Minibinder design against a Nevskiaceae phospholipid transport protein

The target was the phospholipid transport system substrate-binding protein from Nevskiaceae, or possibly one domain of it.

Target sequence: MLGLKTISRYALTALALLGFALAAQAAPSPDEVVKSTSSALQADIRQNIKKYQADKSAFYAMVNDRGSSAFDTAYITKVILGTHLKEASPEQLKQFEVAFKDMLIHNYADTLLQYYDSVDIEVKPARPEADGKRASVDAVIARKDGKPPIPLTFSMRNSDGNWKVWDIKAENISIVLNFRTQMDAEIKASNLASVIERLQSGKLDVKNEAAAAGSK

Starting binder sequence: MDYSGLSEDLRRDLEDLDRERAELESGSASPRTRRIARLLYNFFYSQQFDGNPPDNPFETLVKILEE

The two are predicted to dock like this:
Amino acid sequence: MLGLKTISRYALTALALLGFALAAQAAPSPDEVVKSTSSALQADIRQNIKKYQADKSAFYAMVNDRGSSAFDTAYITKVILGTHLKEASPEQLKQFEVAFKDMLIHNYADTLLQYYDSVDIEVKPARPEADGKRASVDAVIARKDGKPPIPLTFSMRNSDGNWKVWDIKAENISIVLNFRTQMDAEIKASNLASVIERLQSGKLDVKNEAAAAGSK
Amino acid sequence: MDYSGLSEDLRRDLEDLDRERAELESGSASPRTRRIARLLYNFFYSQQFDGNPPDNPFETLVKILEE
Repeated sequence: MLGLKTISRYALTALALLGFALAAQAAPSPDEVVKSTSSALQADIRQNIKKYQADKSAFYAMVNDRGSSAFDTAYITKVILGTHLKEASPEQLKQFEVAFKDMLIHNYADTLLQYYDSVDIEVKPARPEADGKRASVDAVIARKDGKPPIPLTFSMRNSDGNWKVWDIKAENISIVLNFRTQMDAEIKASNLASVIERLQSGKLDVKNEAAAAGSK
Repeated sequence: MDYSGLSEDLRRDLEDLDRERAELESGSASPRTRRIARLLYNFFYSQQFDGNPPDNPFETLVKILEE
């Protein structure tokens, strides 16, 4: 028979288990963001491959949703614009961010769909910086064909309690620097508004006047 | 470059990237590093502006890393 003292022991055990469950829902660490995002993408594609091959719009929407959670696209936009940031209006910053993300998905998501099952992504523990707001996450794309792995480093920042990616490095070479170099050259050869319009024209079915004209 | 008025974190990242760009342009980076930088530039640029998708980017990068 359970007395009051026995009920108290069960109550303490239940509170400890509940406390463990609540702690398990804490915001993920930077390496957990990288691992969970990549693992979830790969698993989603594996489970839904026929659907995504038949409906690319559904696939792009899924990639956009998961990528928006993991990447600090607003910060990446500021880094890419660099010295041109001073001339950008808040509206142009948002337009650039949206157009850039849509361009990445439209141009590169099909490669992810093609090769999702050809690789494994191995994520190492985060290397935090002293400020607790930045970290590096080393990862390796292990190839199933037995060829050498591809080392990557994710640059992470904490954005209001959420760790997000703002750069990816291959052999210590920044992918964001490559985009910044390209955008700097294009903006200098024309202007920011024209570059935003050209990024937008890469969309297949949204705000792309050139693609819409070509698809009549 | 004049990054005055920007947050300390953003200015730091912009200055770090400017230093990396200068290192690549000056030739002080290794030939392998410069080749990988050129690969990444050509891969992302061709996807953005000329409409021709590159071949498998992972295979190309692996070839450079194996050299």

All structures and binding effects described here were computed, and none was measured.

The first variant, F44Q, probably left the binder holding the target about as tightly as the starting design did. In the binder's second helix, Phe44 had lain against the target's Tyr108, Ile175 and Phe179. Gln44 lost Tyr108 but still touched Phe179, and it hydrogen bonded to Asn178 and the Ile175 backbone. These polar contacts may have offset the missing ring. The edit was not kept.

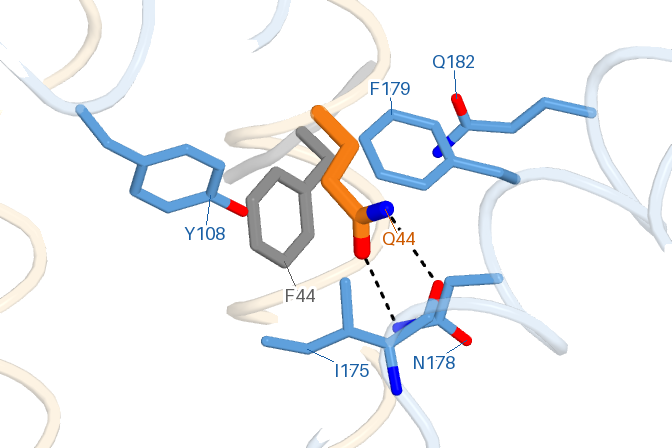
F44Q near the target's Tyr108, Ile175, Asn178 and Phe179, with the old side chain gray, the new one orange and target residues blue. Dashes in these pictures mark polar contacts in a single prediction; only those that persist from model to model count as bonds in the text.

For D13E with L17F, both in the first helix, the prediction was a setback. The longer Glu13 kept the salt bridge to the target's Arg134 but lost the hydrogen bond that Asp13 had made to Tyr75. Phe17 reached beyond the target's Leu177 to Val79, Trp166 and Val176, while the binder's Glu20 and Arg21 lost their hold on Leu177. The ring may have displaced its neighbors, but neither edit was tested alone. Both were dropped.

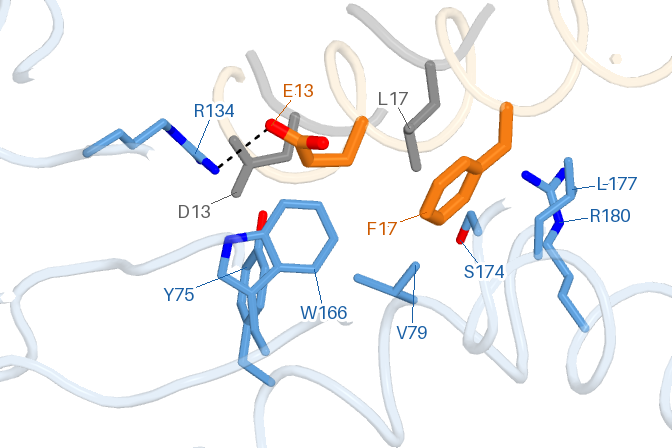
D13E and L17F with the target's Tyr75, Val79, Arg134, Trp166 and Leu177.

L40F was likely neutral for binding, relative to the running best. Leu40, in the second helix, had rested on the target's Ile173, and Phe40 added Ala170. Elsewhere, the binder's Tyr45 lost its hydrogen bond to the target's Glu186. The site seemed to accept a larger hydrophobic group without rewarding it, and leucine stayed.

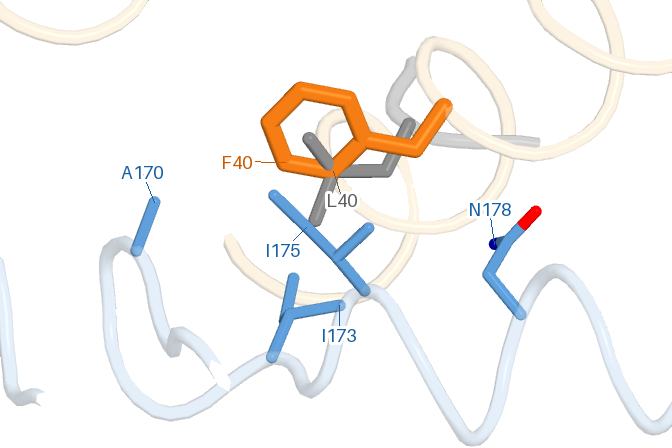
L40F beside the target's Ala170 and Ile173.

Predicted binding stayed level with L14I. In the first helix, Leu14 had covered the target's Val79 and Gly82, whereas isoleucine, which branches closer to the backbone, reached only Val79. The binder's Tyr45 again lost its bond to Glu186. Neither loss appeared to matter much, and the edit was set aside.

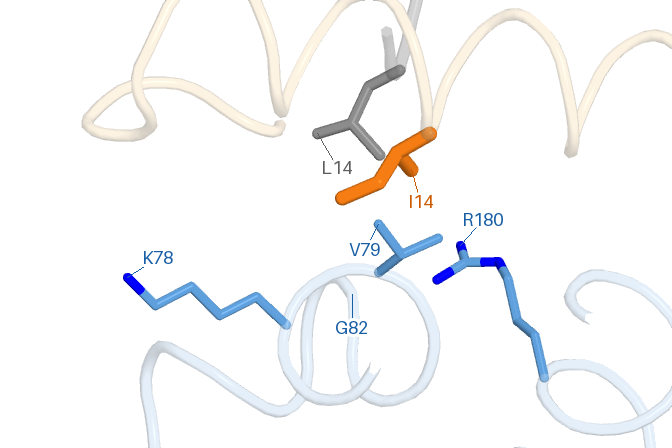
L14I near the target's Val79 and Gly82.

The pair Q47E and F58W tended to leave modelled binding alone. Gln47, in the second helix, had lain along the target's Asn107 and Tyr108, with a backbone hydrogen bond to Asn107, and Glu47 only grazed them. In the third helix, Phe58 had touched the target's Ile141 and Ile150, but Trp58 found no lasting partner. The contacts did not explain why these losses cost so little. Neither edit was kept.

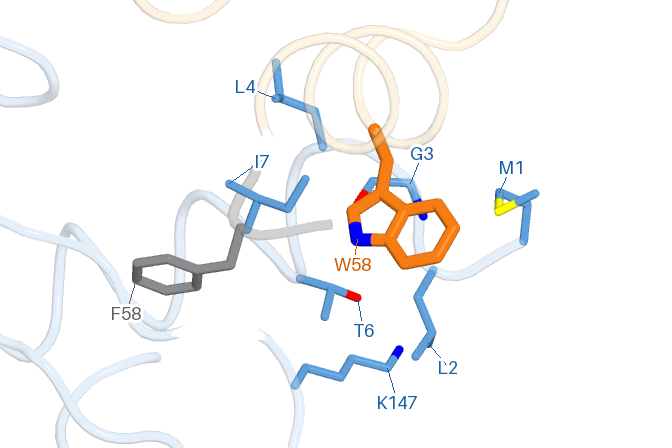
F58W, with the old binder laid onto the new pose, shown with the target's Met1, Leu2, Leu4, Ile7 and Lys147.

E66Q probably left the binder's grip unchanged. Glu66, near the end of the third helix, had only brushed the target's Lys147, and the uncharged Gln66 settled against Pro148. The bond between the binder's Tyr45 and Glu186 disappeared here too. The charge at this peripheral position seemed to count for little, and glutamate remained.

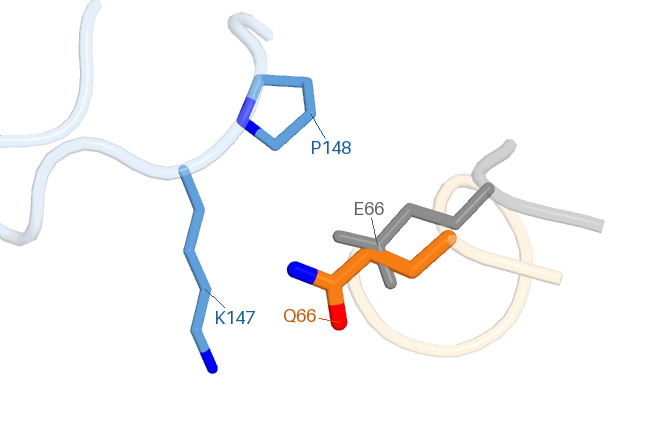
E66Q beside the target's Lys147 and Pro148.

A37L came out as a predicted setback. Like Ala37, the larger Leu37 touched only the target's Ile173. Farther along the second helix, Tyr45 lost the target's Gln182 and Glu186, and Gln47 slipped off Tyr108. Leucine may have shifted the helix without earning a new contact in return. The edit was discarded.

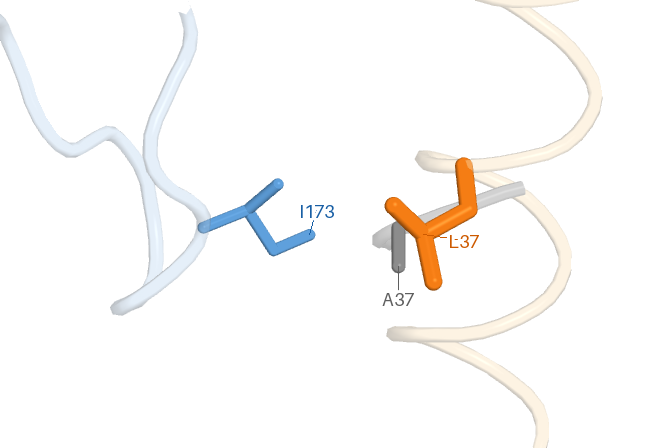
A37L next to the target's Ile173.

L6F was likely beneficial for binding, relative to the running best. In the binder's opening loop, Leu6 had touched only the target's Leu85, while Phe6 spread across Gly82, Leu85 and Lys86. Glycine has no side chain and leaves room for a flat ring, so fuller coverage of this patch plausibly explained the gain. The binder's Ile36 lost contact with the target's Ile173, but the variant became the running best.

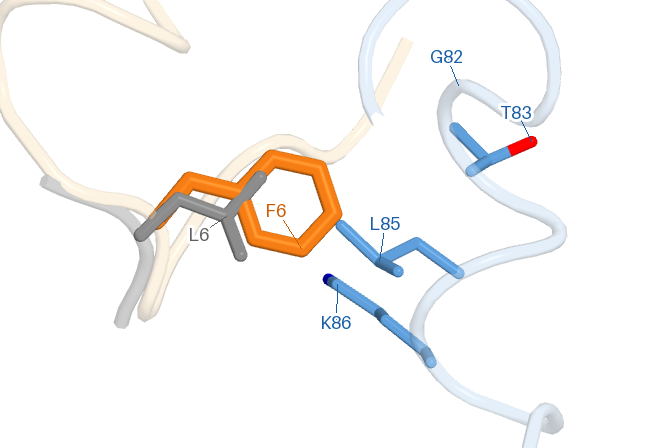
L6F with the target's Gly82, Thr83, Leu85 and Lys86.

With R32N added to the Phe6 design, computed binding held steady. Arg32, in the second helix, had formed a salt bridge with the target's Glu171 in the starting design but hardly reached it in the running best. Asn32 made no persistent contact, so there was apparently little to lose. The edit was not carried forward.

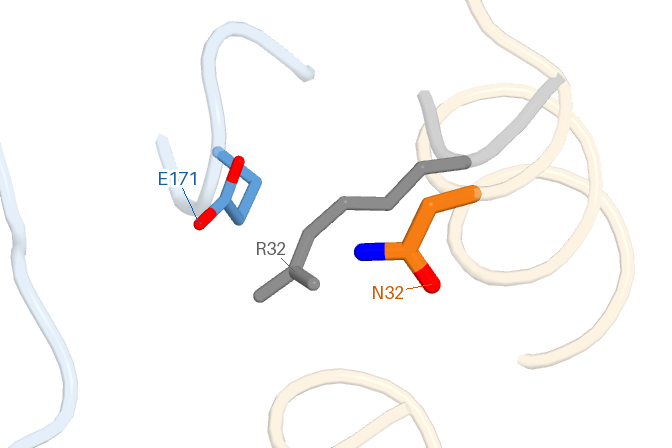
R32N near the target's Glu171.

R32K with F58Y tended to make no difference to predicted binding. Lys32 kept the positive charge but lost the faint contact with the target's Glu171. Phe58 lay against the target's Tyr115 in the running best, and Tyr58 added Ile150 and a hydrogen bond to Arg143. A hydrogen bond near the surface competes with water, which may be why the pair gained nothing. Both edits were left out.

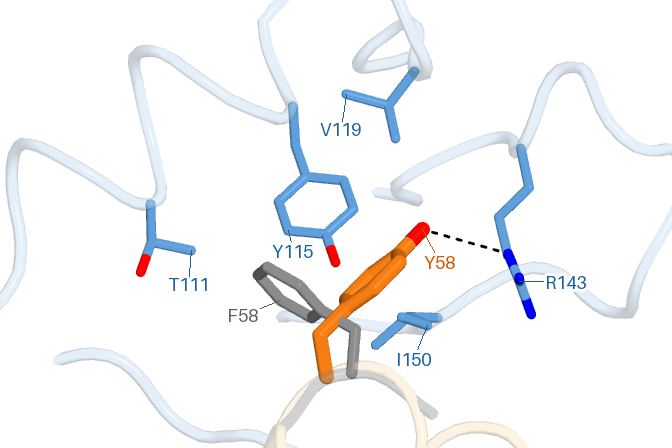
F58Y among the target's Tyr115, Arg143 and Ile150.

E25S probably left the binder attached just as tightly. Neither glutamate nor serine at this first-helix position engaged the target consistently. Elsewhere, the binder's Ile36 regained the target's Ile173 and Tyr45 lost Val206. The result suited a position outside the interface, and Glu25 stayed.

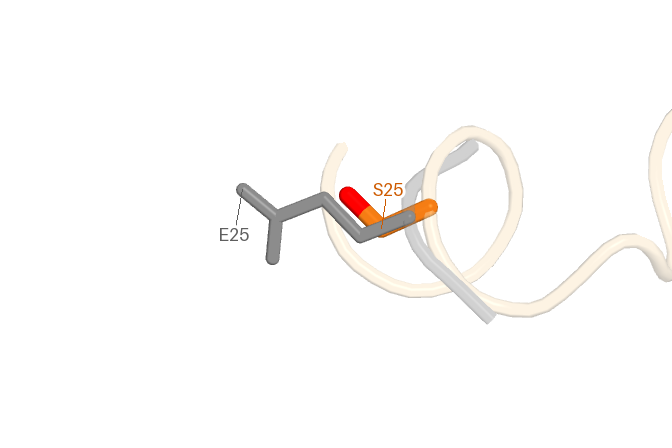
E25S, with the old binder laid onto the new pose and no target residue close enough to be drawn.

A37Y with F49I, both in the second helix, amounted to a neutral change in the prediction. Tyr37 kept alanine's contact with the target's Ile173, reached Asn178 and hydrogen bonded to Thr181. Phe49 had touched the target's Gln182, Glu186, Leu204 and Val206, with backbone hydrogen bonds to Asp205 and Val206, but Ile49 retained only Glu186. A gain at one site may have masked a loss at the other. The pair was not kept, but it suggested that size alone had not been the trouble with Leu37.

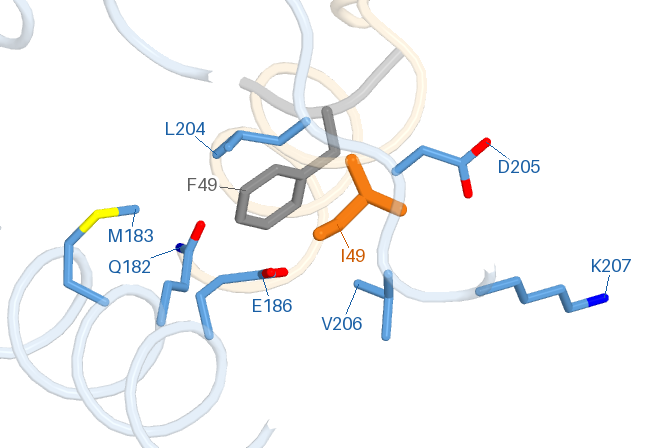
F49I with the target's Gln182, Glu186, Leu204 and Val206.

Q47T with Q48I was likely a large benefit to binding, relative to the running best. These neighbors in the second helix had touched only the target's Asn107 and Met103, respectively. Thr47 kept Asn107 and also lay against Tyr108 and hydrogen bonded to it, while Ile48 spanned Met103 and Phe179. Compact side chains plausibly suited this largely hydrophobic surface better than flexible, polar glutamines, though the credit could not be divided between the edits. The binder also gained a salt bridge from Asp9 to the target's Arg134 and a backbone hydrogen bond from Tyr41 to Gln182. Both edits joined Phe6 in the new running best.

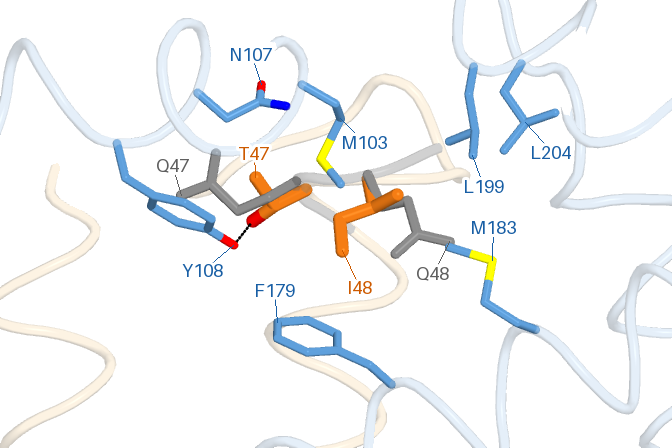
Q47T and Q48I with the target's Met103, Asn107, Tyr108 and Phe179.

Given L14Y, modelled binding stayed about the same. Tyr14 preserved leucine's contacts with the target's Val79 and Gly82 and added hydrogen bonds to the backbone of Lys78 and Gly82. In the binder's opening loop, however, Asp2 lost its bonds to the target's Lys86 and Tyr3 lost its bond to Arg180. Gains and losses may have cancelled, and Leu14 was retained.

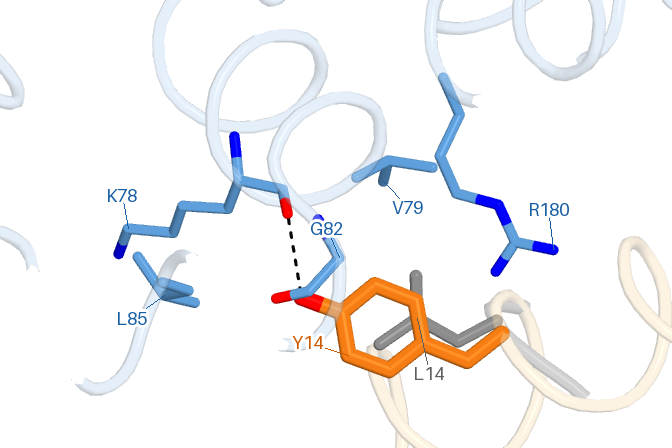
L14Y near the target's Lys78, Val79 and Gly82.

D9E tended to leave predicted binding where it was. Asp9, in the first helix, had formed a salt bridge with the target's Arg134, and the longer Glu9 bridged to both Arg134 and Arg157. Backbone hydrogen bonds from position 9 to Arg134 and from the binder's Leu10 to the target's Tyr75 were lost. Either acid appeared to suit this positively charged patch, and the edit was not adopted.

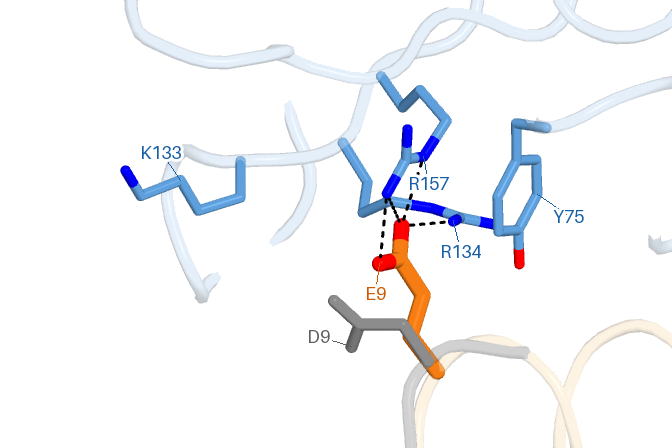
D9E with the target's Tyr75, Arg134 and Arg157.

The best design overall carried L6F, Q47T and Q48I. It was predicted to bind far better than the starting design, with a confidently modelled interface.

Final binder sequence: MDYSGFSEDLRRDLEDLDRERAELESGSASPRTRRIARLLYNFFYSTIFDGNPPDNPFETLVKILEE

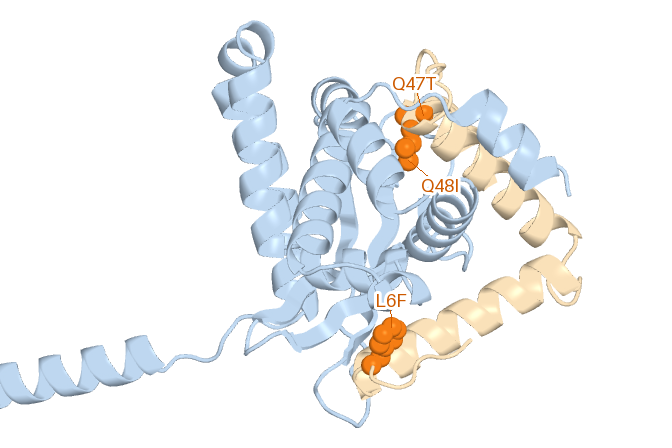
The whole final complex, with the target pale blue, the binder pale orange and the side chains that differ from the start shown as orange spheres.

The predictions favored close side-chain fit in two regions of this target. Binder position 6 did better with an aromatic ring over the target's Gly82, Leu85 and Lys86. Positions 47 and 48 did best as a pair, with a small hydroxyl-bearing residue at the target's Asn107 and Tyr108 and a branched hydrophobic one at Met103 and Phe179.

Around these, the modelled interface rested on binder leucines 10, 14 and 17 along the target's Val79 and Leu177, on positions 33, 36, 37 and 40 around Ile173, and on aromatic residues at 41, 43, 44, 45 and 49 stretching from Tyr108 to Glu186. Acids at binder positions 2, 9, 13 and 18 paired with the target's Lys86, Arg134 and Arg180. Many of these residues were never varied, and the substitutions tried at 9, 14, 25, 32, 40, 44, 58 and 66 made little predicted difference.

The predictions disfavored leucine at binder position 37 and the combination of Glu13 with Phe17. They also gave no reason to add bulk or hydrogen bonds for their own sake, particularly where neighboring residues lost contacts in exchange.